Researcher: The target is an MGMT family protein from Rothia terrae, possibly a single domain of it.

Target sequence: MDEERVEQVLQVVEQIPPGRVAIYGDIAAVVGESPRWVGRVMAEYGSNVAWWRVVNVKGQIPGHDISAKERWKAEKMLDEEGKLEMRRVRLALSNLNKPCEILGNKTL

Starting binder: SIMEAFKKFLEFLKENMSTEEGIKKAIEILKEVLKEPLTPEEVMELRKENPLARIVFLYFNGGIFDKTGKITITINEEKLLKKLKKQ

This is the structural model for those sequences.
């Protein structure tokens, strides 16, 4: 997997503050990749970042909702039914920026 | 603590990565450090402050499939060695 393309995705995920989430498609749009590519990056490299803050449009991380739920609860992102309160917690695409520097350089 | 051990590993790697032997020794140290898992928060902190850590962590096979919320670490040693030799 192209390391620079992977790191771009990870650095966008690092922009997501506690208590907020972003969907795969918005991250993909920011970095100029497909949502499927972003999903593969998260599956393989998600341990590098706050992976529980990256969800599908239904507010799910397929196969990992149980593992993510403690993180969602701790960040106060759940509704009264125990599901991600997407209308409140979803970060708008405009709050995500494509990184200028990648591997071997500091972002700022 | 595991954070201090990992930071010492990064310092050793930085000081010794000019040779293949130095890199191989650093990888052996890394394997010893990683007998204890890192949390995602620990990984994020190390990544934030340590550019070399960003490279090292890309060669871990412990994605989000770890159901305990900790990184279960398998290192792709061959690819990591090749990457570090190019640095």
């Amino acid at each position: 997997m192209d390391e620079e393309r992977v790191e771009q995705v990870l650095q966008v995920v690092e922009q997501i503050p506690p208590g907020r989430v972003a969907i795969y498609g918005d991250i993909a749009a920011v970095v100029g990749e497909s949502p499927r590519w972003v999903g593969r990056v998260m599956a393989e490299y998600g341990s590098n970042v706050a992976w529980w803050r990256v969800v599908n449009v239904k507010g799910q991380i397929p196969g990992h909702d149980i593992s993510a739920k403690e993180r969602w609860k701790a960040e106060k992102m759940l509704d009264e039914e125990g599901k991600l309160e997407m209308r409140r917690v979803r970060l708008a695409l405009s709050n995500l920026n494509k990184p200028c520097e990648i591997l071997g350089n500091k972002t700022l | 603590s595991i954070m201090e051990a990992f930071k010492k590993f990064l310092e050793f790697l930085k000081e010794n990565m000019s040779t293949e032997e130095g890199i191989k020794k650093a990888i052996e140290i890394l394997k010893e450090v990683l007998k204890e898992p890192l949390t995602p928060e620990e990984v994020m902190e190390l990544r934030k402050e340590n550019p070399l850590a960003r490279i090292v962590f890309l060669y871990f096979n412990g994605g989000i499939f770890d159901k305990t919320g900790k990184i279960t670490i398998t290192i792709n040693e061959e690819k990591l060695l090749k990457k570090l030799k190019k640095q």

All structures and effects here are computed predictions, with no binding measurements behind them.

The first mutant is R47N. In the binder's third helix, R47 forms salt bridges with target E7 and E14, rests against L10 and N48, and hydrogen-bonds to N48. What happens?

Modeller: Predicted binding is far weaker, and no reliable bound arrangement emerges. Asparagine is short and neutral, so it probably cannot replace arginine's pairing with those glutamates. The starting design remains the template on which swaps are made.

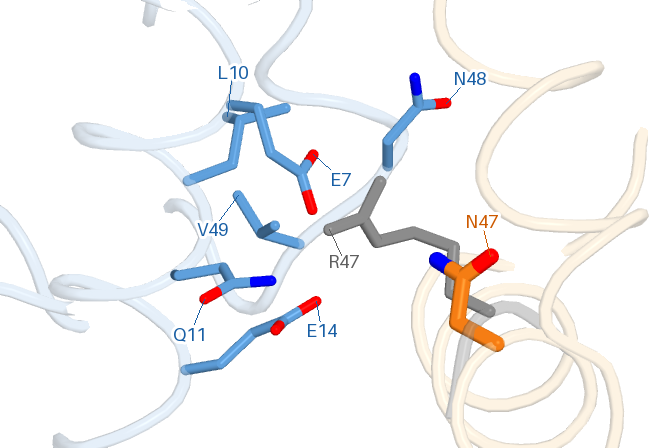
R47N near target E7, E14 and N48, with the old side chain gray, the new one orange and target residues blue. In every panel, a dashed line is a polar contact in that particular model; a bond that most other predictions lack is treated as absent in the text.

Researcher: What about R47A, at that same position facing the glutamates?

Modeller: Predicted affinity is again much lower, with the binder's placement uncertain. Both replacements give up length and positive charge, which suggests this site needs one or both.

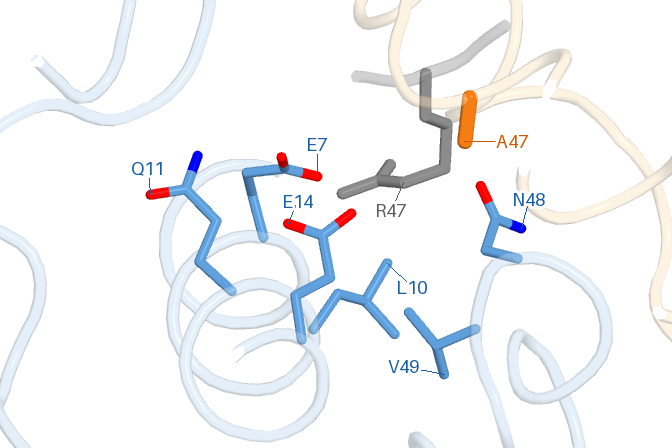
R47A laid onto the earlier pose, near target E7, L10, E14 and N48.

Researcher: Binder F65 sits in a loop and leans on target H64. How does F65W fare?

Modeller: Predicted binding is essentially unchanged. The tryptophan lies against target S47 instead, and binder L58 loses touch with target L103. The larger ring seems merely to trade contacts, so the template keeps F65.

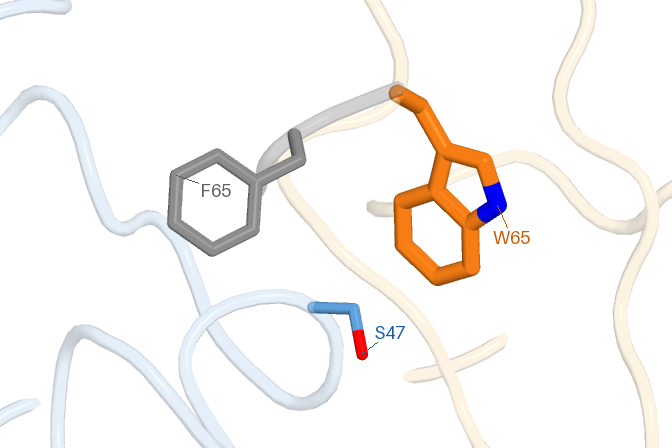
F65W beside target S47, with the old binder laid onto the new pose.

Researcher: N61, in the same binder loop, has no consistent contact with the target. What does N61S do?

Modeller: It leaves predicted affinity about where it was. Serine finds no lasting partner either, so there is apparently little to gain or lose. N61 stays.

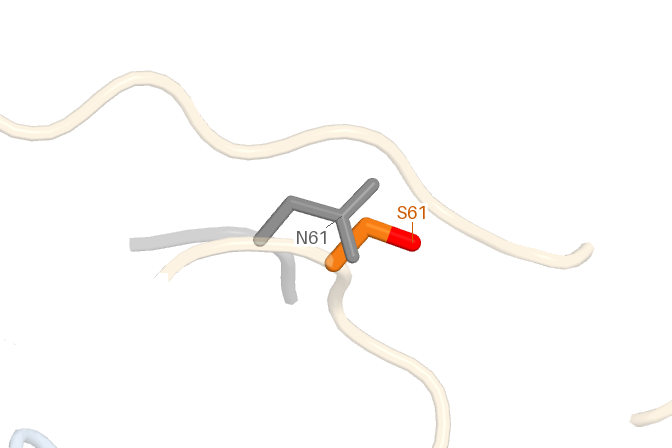
N61S, with no target residue close enough to be drawn.

Researcher: Binder I71 is a loop residue resting on target S47. And I71M?

Modeller: There is no real change in predicted binding. Methionine touches the same serine, and one hydrophobic side chain probably serves as well as the other. The swap is not kept.

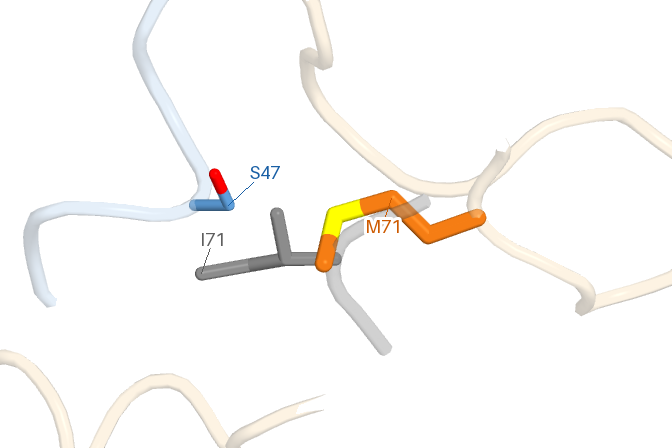
I71M beside target S47, with the old binder laid onto the new pose.

Researcher: E41, in the binder's third helix, makes a salt bridge with target R71. What comes of E41R?

Modeller: Predicted binding is reduced. The new arginine has no stable contact with the target. Reversing the charge removes the ion pair and likely invites repulsion from R71, so the template retains E41.

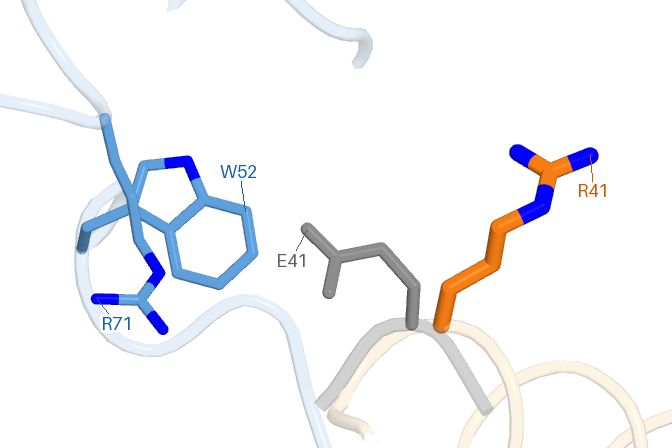
E41R near target W52 and R71.

Researcher: R54, in the binder's fourth helix, only grazes target E7, Q11 and L103. How does R54K compare?

Modeller: Predicted affinity is about the same. Lysine grazes those residues too, while binder L58 slips off target L103. Keeping the charge at a loosely engaged position plausibly changes little, and R54 remains.

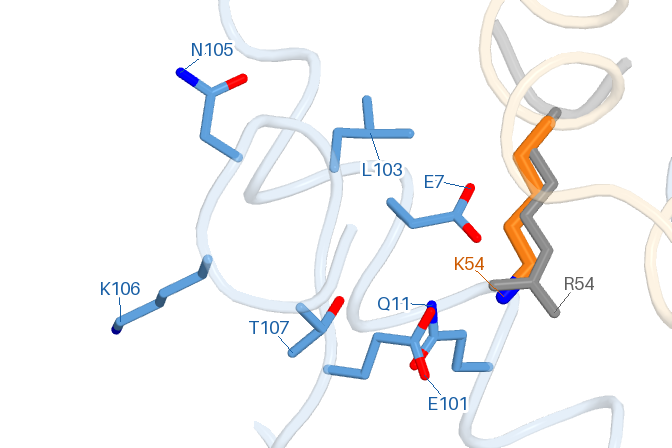
R54K near target E7, Q11 and L103.

Researcher: In the binder's loop, I64 just brushes target S47. What is the effect of I64Y?

Modeller: Predicted binding holds level. Tyrosine settles against target M42, A43, W51, I61 and H64. Backbone hydrogen bonds also appear from binder F57 to target N48 and from binder G63 to target S47. These contacts don't explain the lack of gain, and the swap is left out.

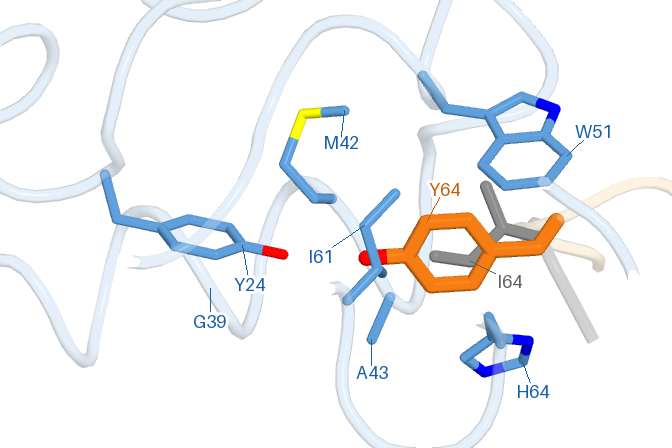
I64Y among target M42, A43, W51, I61 and H64.

Researcher: Take R47K. The binder's arginine still pairs with target E7 and E14 and touches L10 and N48. What is the result?

Modeller: Predicted binding is stronger, and this mutant becomes the template. Lysine keeps only the salt bridge with E14. Elsewhere, binder P40 meets target S47, the F57 backbone hydrogen-bonds to target N48, and L58 meets target E7. Binder L58 leaves target Y45, and Y59 loses its hydrogen bond to target E3.

Unlike asparagine and alanine, lysine preserves reach and positive charge. Its slimmer tip may let the surrounding interface settle more favorably.

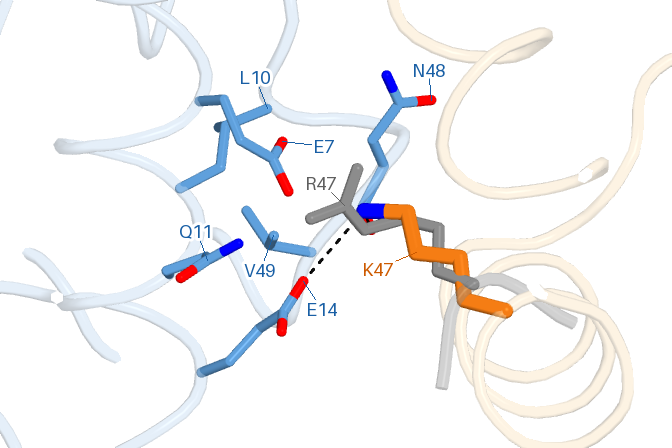
R47K near target E7, L10, E14 and N48.

Researcher: On this template, binder E41 still pairs with target R71. What about E41Y?

Modeller: This mutant has lower predicted affinity. Tyrosine lies against target W52 and hydrogen-bonds to E75, but the salt bridge is gone. With both arginine and tyrosine falling short, the negative charge seems to be what matters. E41 is retained.

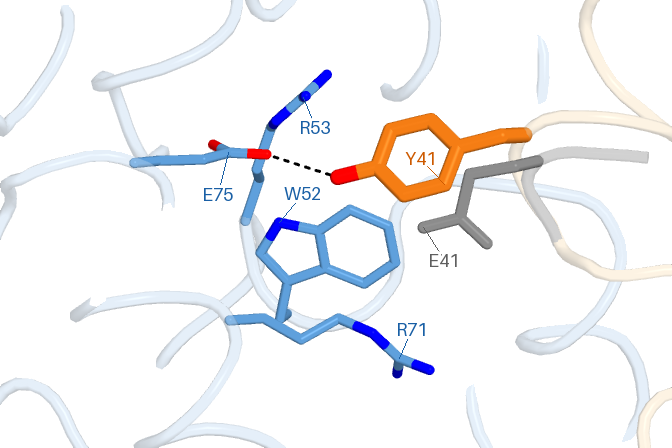
E41Y near target W52, R71 and E75.

Researcher: Binder F60, in the loop after the fourth helix, makes no lasting contact with the target. How does F60V do?

Modeller: Predicted binding is improved, so V60 joins K47 in the template. The valine's backbone hydrogen-bonds to target N48, and binder F57 now rests against that asparagine too. Since the new bond uses the main chain, the smaller side chain probably helps indirectly, by changing how the loop sits.

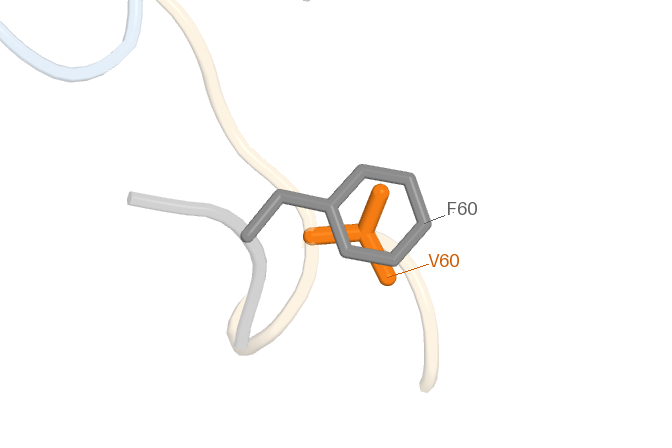
F60V, with no target residue close enough to be drawn.

Researcher: G63, further along the binder's loop, skims target A43, E44, G46 and S47. What happens with G63N?

Modeller: Predicted binding is weaker. Asparagine only brushes A43, and neighboring G62 loses its backbone hydrogen bonds with target G46 and S47. Binder I64 moves from target H64 to G46 and S47, while binder N61 comes against target E44. Glycine allows backbone angles that other residues disfavor, so replacing it likely distorts the loop. The template keeps G63.

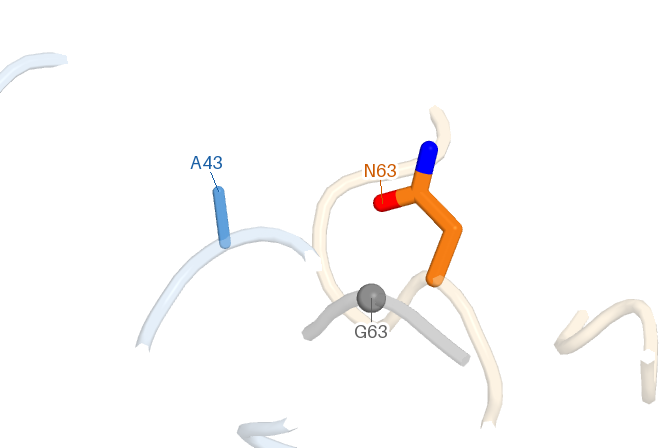
G63N beside target A43.

Researcher: Binder N61 now hydrogen-bonds to the backbone of target E44 and touches Y45. What does N61F give?

Modeller: Higher predicted affinity, and the swap is carried forward. Phenylalanine gives up the hydrogen bond and lies against both E44 and Y45. A broad nonpolar ring probably covers that surface better than a small amide. Serine made no difference here, but it is small and was placed in a template where this position was not engaged.

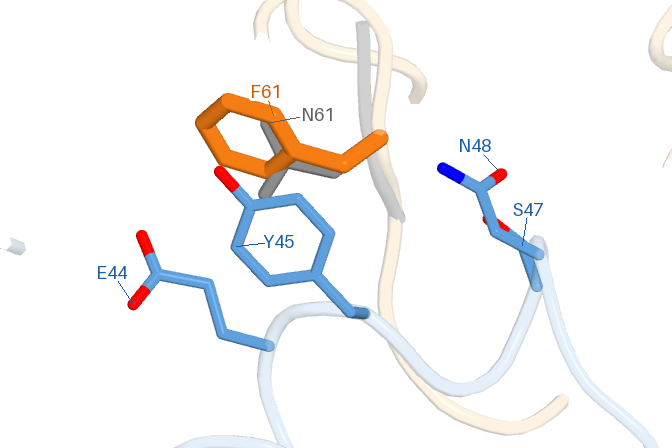
N61F near target E44, Y45, S47 and N48.

Researcher: In the binder's loop, G62 forms main-chain hydrogen bonds with target E44, G46 and S47. How does G62N turn out?

Modeller: Predicted binding is greatly reduced. Asparagine still bonds to S47 and rests against it, but the bonds to E44 and G46 disappear. Binder F61 leaves target E44, and binder E41 leaves target W52. New contacts of binder L58 with target L103 and F65 with target A43 evidently don't compensate. A side chain here probably prevents the close approach of the two backbones, so G62 stays.

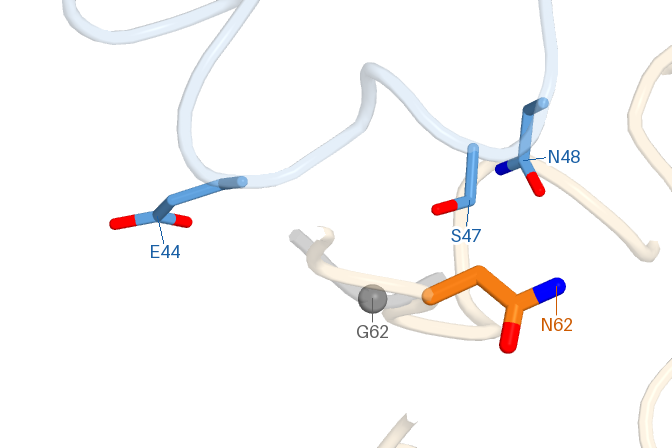
G62N near target E44, S47 and N48.

Researcher: Binder I64 now rests on target W51 and H64. What does I64Y do in this setting?

Modeller: Once more, predicted binding is effectively unchanged. Tyrosine reaches target M42, A43, W51, I61 and H64, as it did before. The patch seems to accept a larger residue without rewarding it, and isoleucine remains.

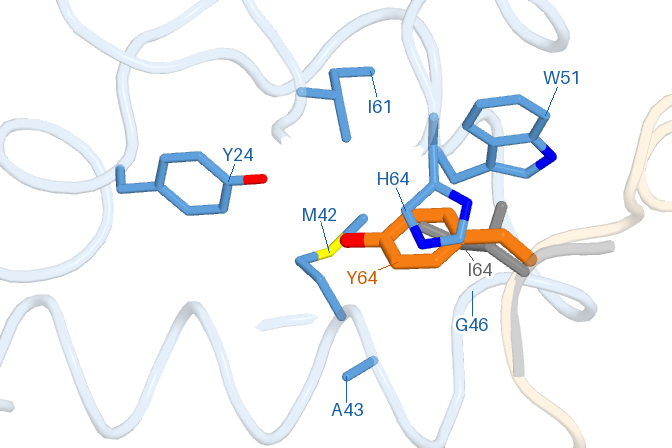
I64Y among target M42, A43, W51, I61 and H64.

Researcher: R54, in the binder's fourth helix, now makes salt bridges with target E7 and E14. What about R54I?

Modeller: Predicted affinity is far lower, and there is no dependable model of the complex. Isoleucine is shorter and uncharged, so it likely leaves those glutamates poorly paired. That fits the earlier tolerance of lysine, which kept the charge, although the position was only loosely engaged then. R54 is kept.

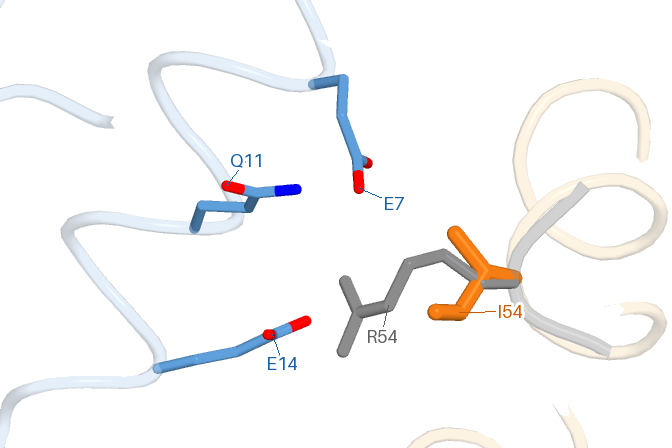
R54I laid onto the earlier pose, near target E7, Q11 and E14.

Researcher: Which design is best overall?

Modeller: R47K/F60V/N61F, whose predicted binding is much stronger than the starting design's and whose interface is modelled with confidence.

Final binder: SIMEAFKKFLEFLKENMSTEEGIKKAIEILKEVLKEPLTPEEVMELKKENPLARIVFLYVFGGIFDKTGKITITINEEKLLKKLKKQ

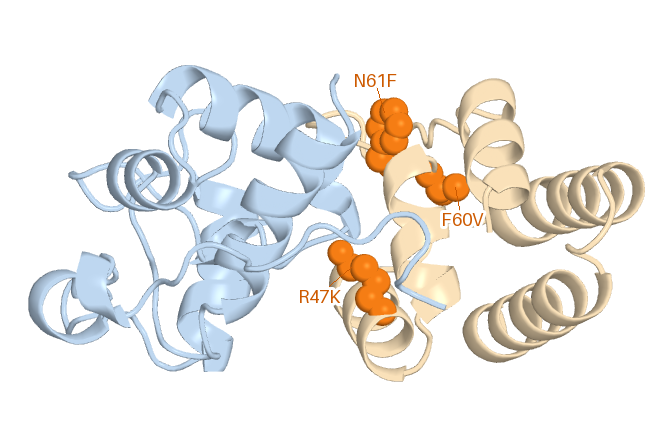
The whole final complex, with the target pale blue, the binder pale orange and the side chains that differ from the start as orange spheres.

Researcher: What does this target want from a binder?

Modeller: The predictions favor long, positive side chains facing target E7 and E14, with lysine at binder position 47 and arginine at 54. They also favor glutamate at 41, opposite target R71.

Along target residues 44 to 48, they favor a closely fitting binder loop: valine over phenylalanine at 60, phenylalanine over asparagine at 61, and glycine at both 62 and 63. Around it, binder P40, V43, M44, F57, L58 and Y59 supply packing, and K79 pairs with target E3, though these positions were not varied. Binder positions 64, 65 and 71 tolerate the hydrophobic or aromatic alternatives tried, without benefit.

The predictions argue against short, neutral residues at 47 or 54, losing the negative charge at 41, and adding side chains to the two loop glycines.